Interviewer: The target is an RES domain-containing protein from Thalassospira.

Target sequence: MVAFFICDTRIIKARRNMGAQPSTIAYKKNALRADHGEPLVLFHGSKEKFSSFSHRPGGDQGFHFGSEAQARMRAGSSGWLYSVVLNVSRIKNAKDTGSWGKDTFRRARAAGYDCIRYLNRYEGVTTERINELSANGTLSKLDSLSDKDFLRVVPEADYSYAVFDPGLIHVLSVESLSPEASVASTMLP

Starting minibinder: RENYDDFSYIFVVLLRLRRRIRRLRRRPRPGNRRRIRRYRRRARRLLRILFENGIFSPFIEDILRSI

Predicted complex (target, then binder):
Amino acid sequence: MVAFFICDTRIIKARRNMGAQPSTIAYKKNALRADHGEPLVLFHGSKEKFSSFSHRPGGDQGFHFGSEAQARMRAGSSGWLYSVVLNVSRIKNAKDTGSWGKDTFRRARAAGYDCIRYLNRYEGVTTERINELSANGTLSKLDSLSDKDFLRVVPEADYSYAVFDPGLIHVLSVESLSPEASVASTMLP
Amino acid sequence: RENYDDFSYIFVVLLRLRRRIRRLRRRPRPGNRRRIRRYRRRARRLLRILFENGIFSPFIEDILRSI
Repeated sequence: MVAFFICDTRIIKARRNMGAQPSTIAYKKNALRADHGEPLVLFHGSKEKFSSFSHRPGGDQGFHFGSEAQARMRAGSSGWLYSVVLNVSRIKNAKDTGSWGKDTFRRARAAGYDCIRYLNRYEGVTTERINELSANGTLSKLDSLSDKDFLRVVPEADYSYAVFDPGLIHVLSVESLSPEASVASTMLP
Repeated sequence: RENYDDFSYIFVVLLRLRRRIRRLRRRPRPGNRRRIRRYRRRARRLLRILFENGIFSPFIEDILRSI
């Protein structure tokens, strides 16, 4: 059961410590950018710490990144938060249909895309919010909405990015969300 | 708004399972009953985790009725 969460988020590359960041100039040249031209910083949350992103059998074969809120939800109270920049140039916009078929990423890759961008409808939406939408009868109707209309009802929803090649992922930092690890980190210098 | 506890992502997973079940029910095909039973089994296991940890809500009731 818990392995279900792991399959969606398993990734094979990020050899990171804070003092060993690669050249910032190299990744900035090809980085996906935010509206004001700065590199777009995206986040990945995991219950397990790993040194690199890797593909897992049975998964959707993509590495998914999104908002800090989405990542914190996946990591939970004691997981790990990765911040990244993506070196992607050909983005396919797609709808989040609740699952990604085995062939979806292969077909996008064969068509020359290196990334899929999608509105992630539920990750990062609080349980309080989901309960409100359920109690007022709205939740059951959300799946049929366009992305624009969905965002009107759930403005806190945000986009996510799936990449197919771990070589396109540049890790900026890895942070433990555990209170124990936070205290230990403070004590180390 | 607050922190995301260890159960918050389970709500998302349950929503996606319900979405998958609803799609399979709309388009009957060979093997869909087996897939639906598999998704329902996963959903019930997740619901049991929530119940065992004292988590009840209008969402949980809605999921129970719809899976």

Designer: All structures and binding effects here are model predictions, so experiments might show something different.

Interviewer: Take Y4E+R22N. Binder Tyr4 lies against target Ala69, Arg72, Met73, Gly124 and Thr126, while binder Arg22 bonds to target Ser140 and Asp143.

Designer: The variant ranks about level with the parent, which stays. Glu4 finds no steady partner and Asn22 only grazes target Asp143, so the original contacts seem dispensable.

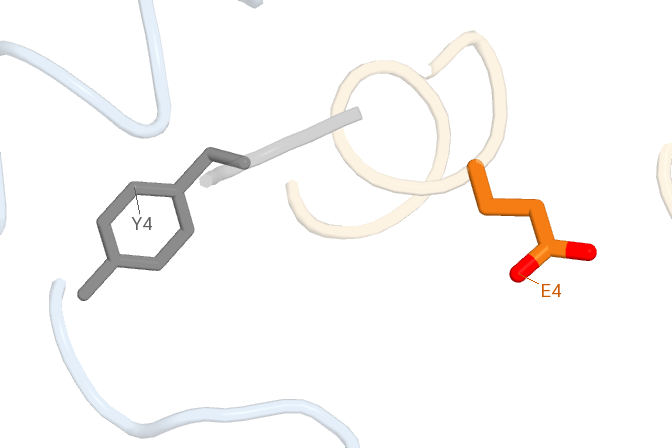
Y4E has no target residue close enough to draw; close-ups show old side chains in gray, new ones in orange and target residues in blue. The close-ups each come from a single predicted structure, whose polar contacts are dashed; the text counts only contacts that most of the models share.

Interviewer: What about S8F+I49M? Binder Ser8 rests on target Met73, and binder Ile49 brushes target Met1.

Designer: That is a large predicted loss. Phe8 meets target Met73 and Thr127, Met49 has no lasting contact, and the binder shifts. The ring may be too bulky here, though neither swap is isolated.

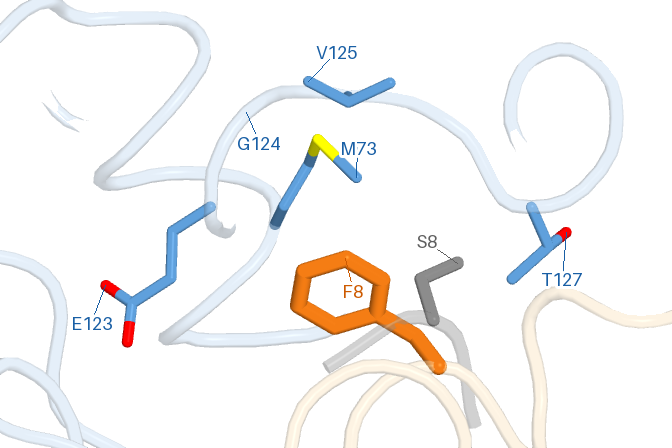
S8F beside target Met73, Glu123 and Thr127.

Interviewer: And R16K+D62E? Binder Arg16 forms salt bridges with target Asp96 and Glu123 and hydrogen-bonds to Asn120. Binder Asp62 skims target Ser134 and Leu139.

Designer: This ranks higher and becomes the parent. Lys16 keeps the bridge to target Glu123. Glu62 hydrogen-bonds to target Ser134 and the Ser140 backbone and lies against Leu139. Its extra methylene plausibly supplies the reach, but either swap could contribute.

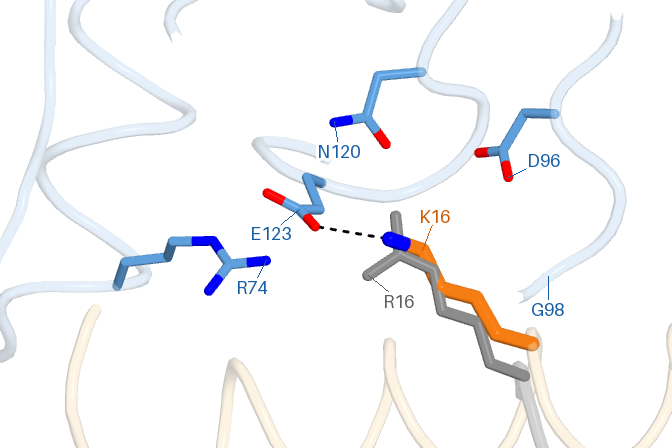
R16K among target Arg74, Asp96, Asn120 and Glu123.

Interviewer: In R1M+E61R, neither original binder residue has a steady hold on the target.

Designer: Predicted binding is essentially unchanged, so the parent stands. Met1 settles against target Glu68 and Arg72, while Arg61 stays unengaged. A contact from the presumably flexible terminus may be worth little.

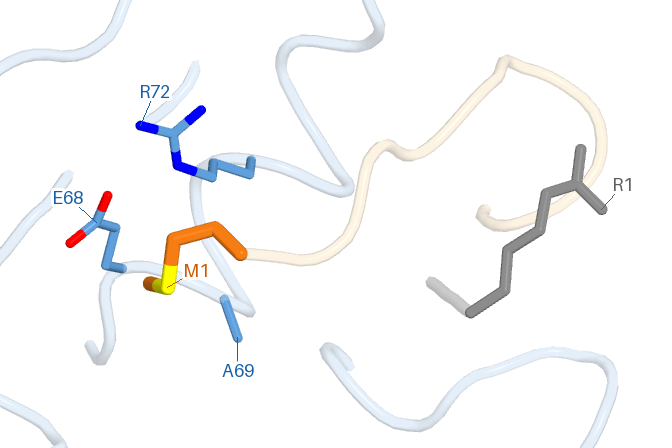
R1M near target Glu68, Ala69 and Arg72.

Interviewer: How does F11Y+L24A fare? Binder Phe11 sits on target Thr127 and Ile130, and binder Leu24 has no regular partner.

Designer: It ranks about the same and is set aside. Tyr11 preserves the packing and adds a hydrogen bond to target Asn131; Ala24 remains uninvolved. The new bond may merely replace one with water.

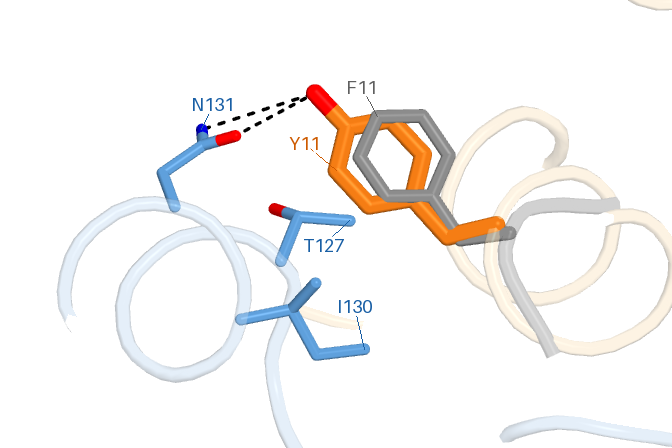
F11Y with target Thr127, Ile130 and Asn131.

Interviewer: Consider V13I+R19M. Binder Val13 makes no steady target contact. Binder Arg19 bonds to the target's Asp96 backbone and touches Thr97 and Asp143, but lies near the positive Arg121.

Designer: The pair is expected to enhance affinity, and both swaps enter the parent. Ile13 stays off the interface, while Met19 nestles against target Asp96, Thr97, Gly98, Arg121 and Tyr122. Binder Lys16 trades its bridge to target Glu123 for one to Asp96, also bonding to Asn120 and the Arg121 backbone. Better packing and less repulsion are likely reasons, though Ile13 could help indirectly.

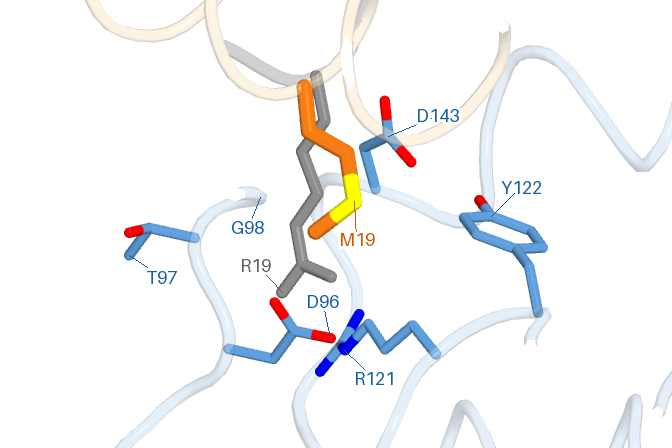
R19M among target Asp96, Thr97, Arg121 and Tyr122.

Interviewer: Then K16F+E62D? Binder Lys16 has those bonds, and binder Glu62 spans target Ser134, Leu139 and Ser140.

Designer: It ranks lower, so the parent holds. Phe16 leans on target Tyr122 and Glu123 but cannot form a salt bridge, and the shorter Asp62 retains only target Ser134. Either loss could account for the drop.

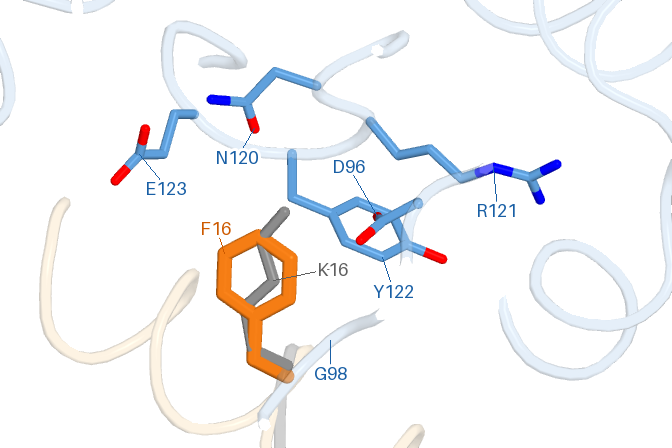
K16F near target Asp96, Tyr122 and Glu123.

Interviewer: What of K16D+S57N? Binder Lys16 pairs with target Asp96, and binder Ser57 hydrogen-bonds to target Asn131.

Designer: It is predicted to weaken binding sharply. No reliable pose emerges, so new contacts are unknown. Placing a negative charge near target Asp96 probably causes repulsion, although Asn57 may share the blame.

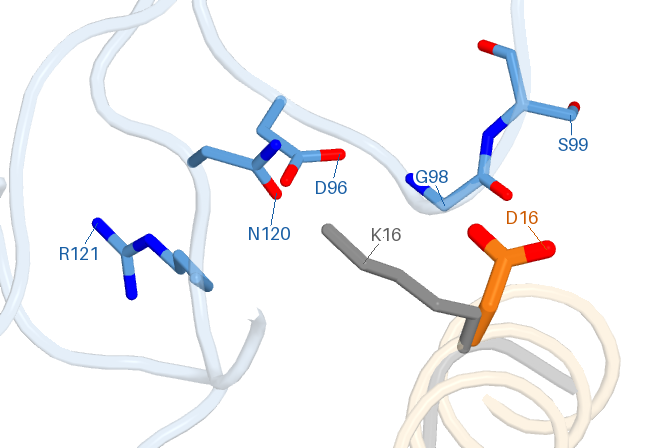
K16D overlaid on the parent's pose, near target Asp96, Asn120 and Arg121.

Interviewer: Take Y4Q+R20N. Binder Tyr4 covers the patch around target Met73, and binder Arg20 touches target Gly98 and Ser99.

Designer: The ranking hardly moves, and the parent remains. Gln4 only brushes target Thr127. Asn20 keeps a hydrogen bond to the target's Gly98 backbone and adds one to Ser99, suggesting that a neutral polar group suffices there.

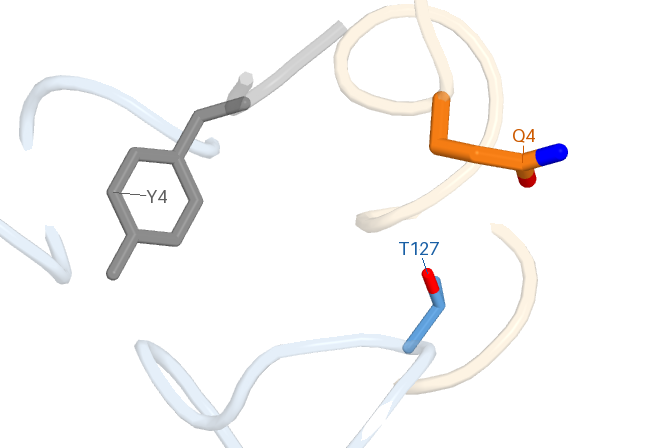
Y4Q beside target Thr127.

Interviewer: And E2D+F11Y? Binder Glu2 grazes target Thr126, while binder Phe11 rests on target Thr127 and Ile130.

Designer: There is no clear predicted change, so neither is kept. Asp2 loses touch, and Tyr11 again bonds to target Asn131 without evident benefit. Either aromatic ring seems adequate.

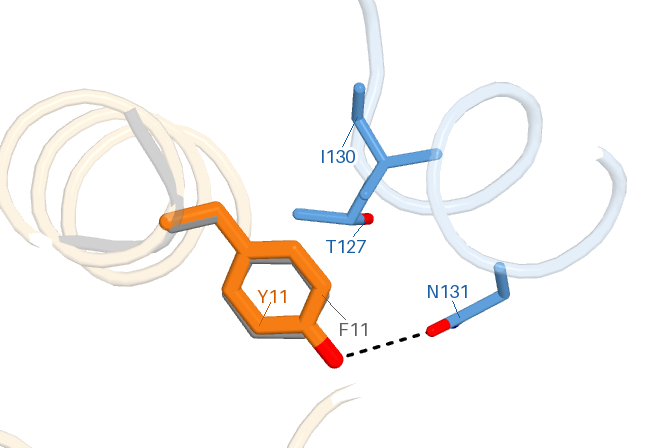
F11Y against target Thr127, Ile130 and Asn131.

Interviewer: How about Y9V+L15I? Binder Tyr9 contacts target Met73 and Glu123 and bonds to Arg74. Binder Leu15 lies against target Tyr122, Ile130 and Leu139.

Designer: It ranks alongside the parent without replacing it. Val9 keeps only target Met73, and Ile15 keeps target Tyr122 and Ile130. Perhaps the remaining hydrophobic packing is what matters.

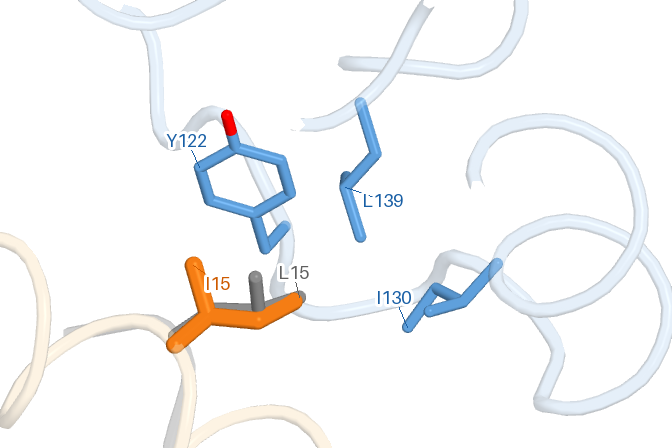
L15I with target Tyr122, Ile130 and Leu139.

Interviewer: In S57T+F59M, binder Ser57 starts out bonded to target Asn131, and binder Phe59 sits on target Ile130 and Leu139.

Designer: This is expected to reduce affinity. Both new residues keep those partners, so their contacts don't explain it. Binder Phe11 does lose target Ile130, and binder Pro58 loses target Ala135; possibly a rigid ring at 59 supports this region better than flexible methionine.

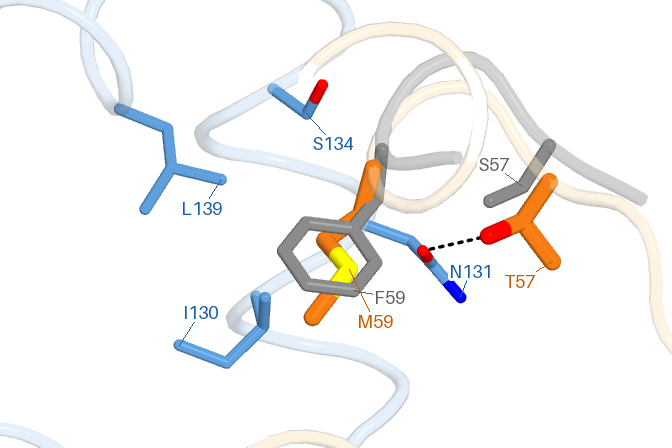
S57T+F59M near target Ile130, Asn131, Ser134 and Leu139.

Interviewer: What happens with S8E+R20N? Binder Ser8 touches target Met73, and binder Arg20 meets target Gly98 and Ser99.

Designer: Predicted affinity holds about steady, and so does the choice of parent. Glu8 keeps target Met73 and bonds to the Thr127 backbone, while Asn20 bonds to both its target neighbours. Position 8 apparently has room for a longer, flexible side chain.

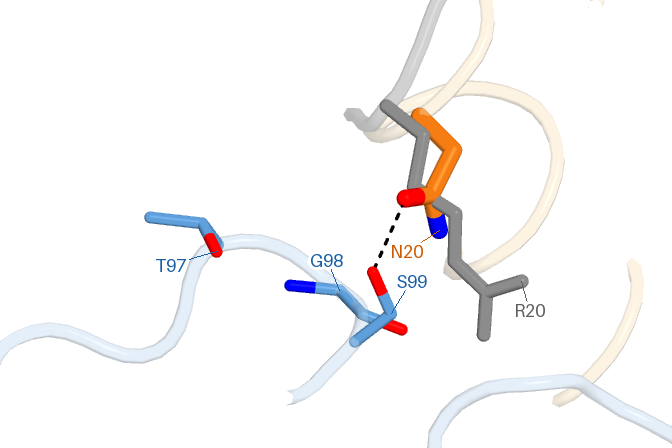
R20N beside target Thr97, Gly98 and Ser99.

Interviewer: And S8A+E62R? Binder Ser8 rests on target Met73; binder Glu62 bonds to target Ser134 and Ser140 and touches Leu139.

Designer: The result is a predicted loss. Ala8 makes only glancing contact, and Arg62 holds target Ser134 alone. Arginine has length but cannot accept hydrogen bonds as glutamate does, which may matter, though Ala8 could also contribute.

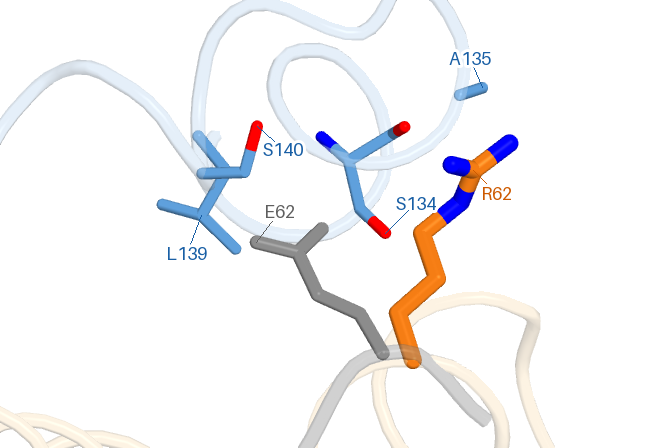
E62R near target Ser134, Leu139 and Ser140.

Interviewer: Consider M19Q+E62I. Binder Met19 spans target Asp96 to Gly98, Arg121 and Tyr122, while binder Glu62 bonds to target Ser134 and Ser140.

Designer: This variant ranks lower. Gln19 bonds to the target's Asp96 backbone but loses Arg121 and Tyr122. Ile62 touches target Ser134 and Leu139 without hydrogen bonds. Each site seems to get less suitable chemistry: polar for greasy at 19, the reverse at 62.

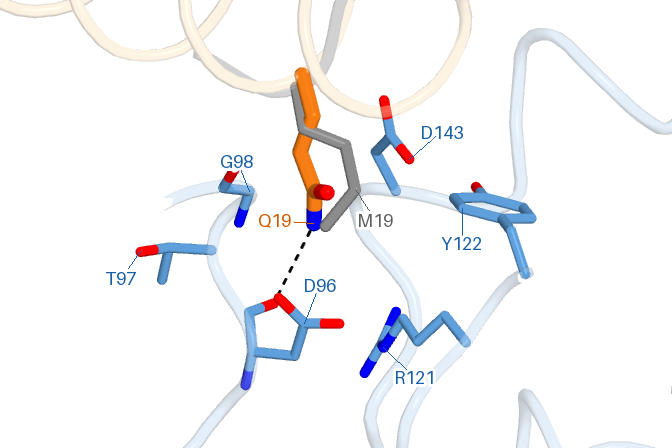
M19Q among target Asp96, Thr97, Gly98 and Tyr122.

Interviewer: What about L15Y+R20V? Binder Leu15 lies among target Tyr122, Ile130 and Leu139, and binder Arg20 bonds to the target's Gly98 backbone.

Designer: It ranks far lower. Tyr15 loses target Ile130, Val20 scarcely reaches target Ser99, and binder Lys16 switches from target Asp96 to Glu123. Tyrosine may crowd a site suited to leucine, and valine's side chain cannot hydrogen-bond; their shares are uncertain.

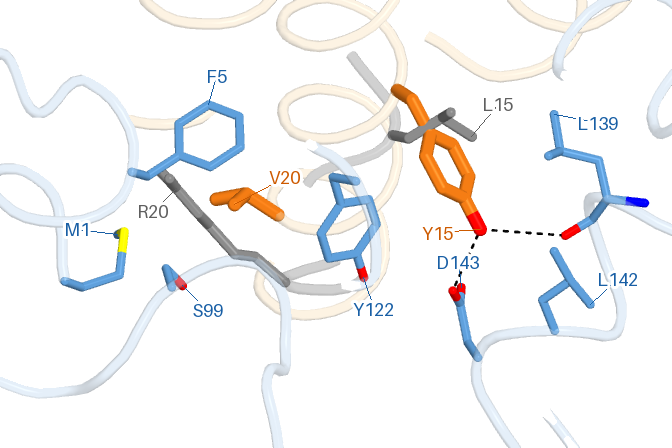
L15Y+R20V with target Ser99, Tyr122, Leu139 and Asp143.

Interviewer: Take Y4I+R23K. Binder Tyr4 lies across target Arg72, Met73 and their neighbours, and binder Arg23 touches target Thr97.

Designer: The prediction is about even, leaving the parent in place. Ile4 touches only target Thr127, and Lys23 hydrogen-bonds to target Thr97. Tyr4 again looks replaceable despite its broad footprint.

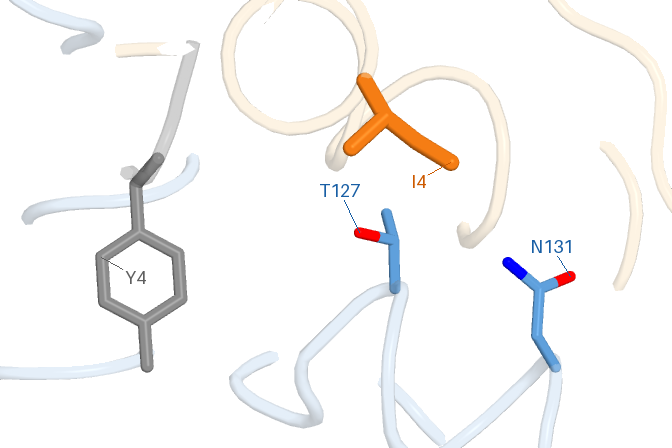
Y4I near target Thr127 and Asn131.

Interviewer: And V12M+M19E? Binder Val12 sits against target Met73, Tyr122 and Glu123, while binder Met19 covers the patch between target Asp96 and Tyr122.

Designer: The pair is predicted to weaken binding. Met12 keeps the same partners, but Glu19 leaves its patch and lies by the like-charged target Asp143. Lost packing and repulsion are the likelier causes, though the bulkier Met12 may contribute.

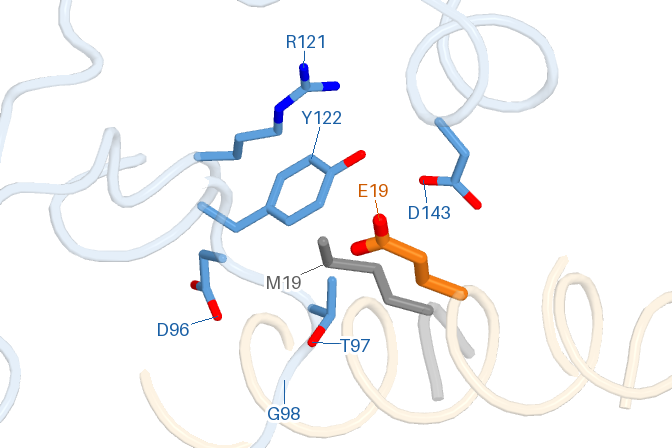
M19E near target Asp96, Tyr122 and Asp143.

Interviewer: Which design comes out best?

Designer: The parent carrying V13I+R16K+R19M+D62E. It ranks far higher than the start, with a confidently predicted interface.

Its sequence: RENYDDFSYIFVILLKLRMRIRRLRRRPRPGNRRRIRRYRRRARRLLRILFENGIFSPFIEEILRSI

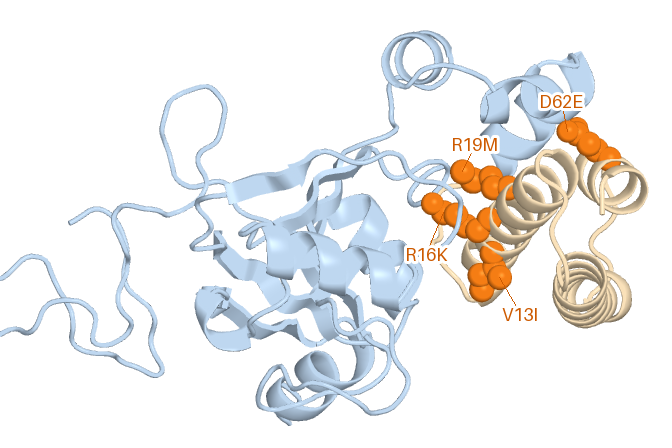
The whole final complex, with the target pale blue, the binder pale orange and side chains that differ from the start as orange spheres.

Interviewer: What does this target want from a binder?

Designer: With the caution that swaps came in pairs, the predictions favor a hydrophobic centre flanked by well-placed polar groups. On the binder's first helix, that means an aromatic ring at 11 against target Thr127 and Ile130, valine at 12, and leucine or isoleucine at 15 against target Tyr122 and Ile130. They favor lysine at 16 facing target Asp96, neutral methionine at 19 beside target Arg121 and Tyr122, and a hydrogen-bond donor at 20 for target Gly98. On the third helix, they favor phenylalanine at 59 over target Ile130 and Leu139, and glutamate at 62 reaching target Ser134 and Ser140.

Binder positions 4, 9, 22 and 23 appear tolerant. The predictions argue against large rings at 8 or 15, an acid or phenylalanine at 16, charged or polar residues at 19, and shorter, positive or greasy replacements for the glutamate at 62.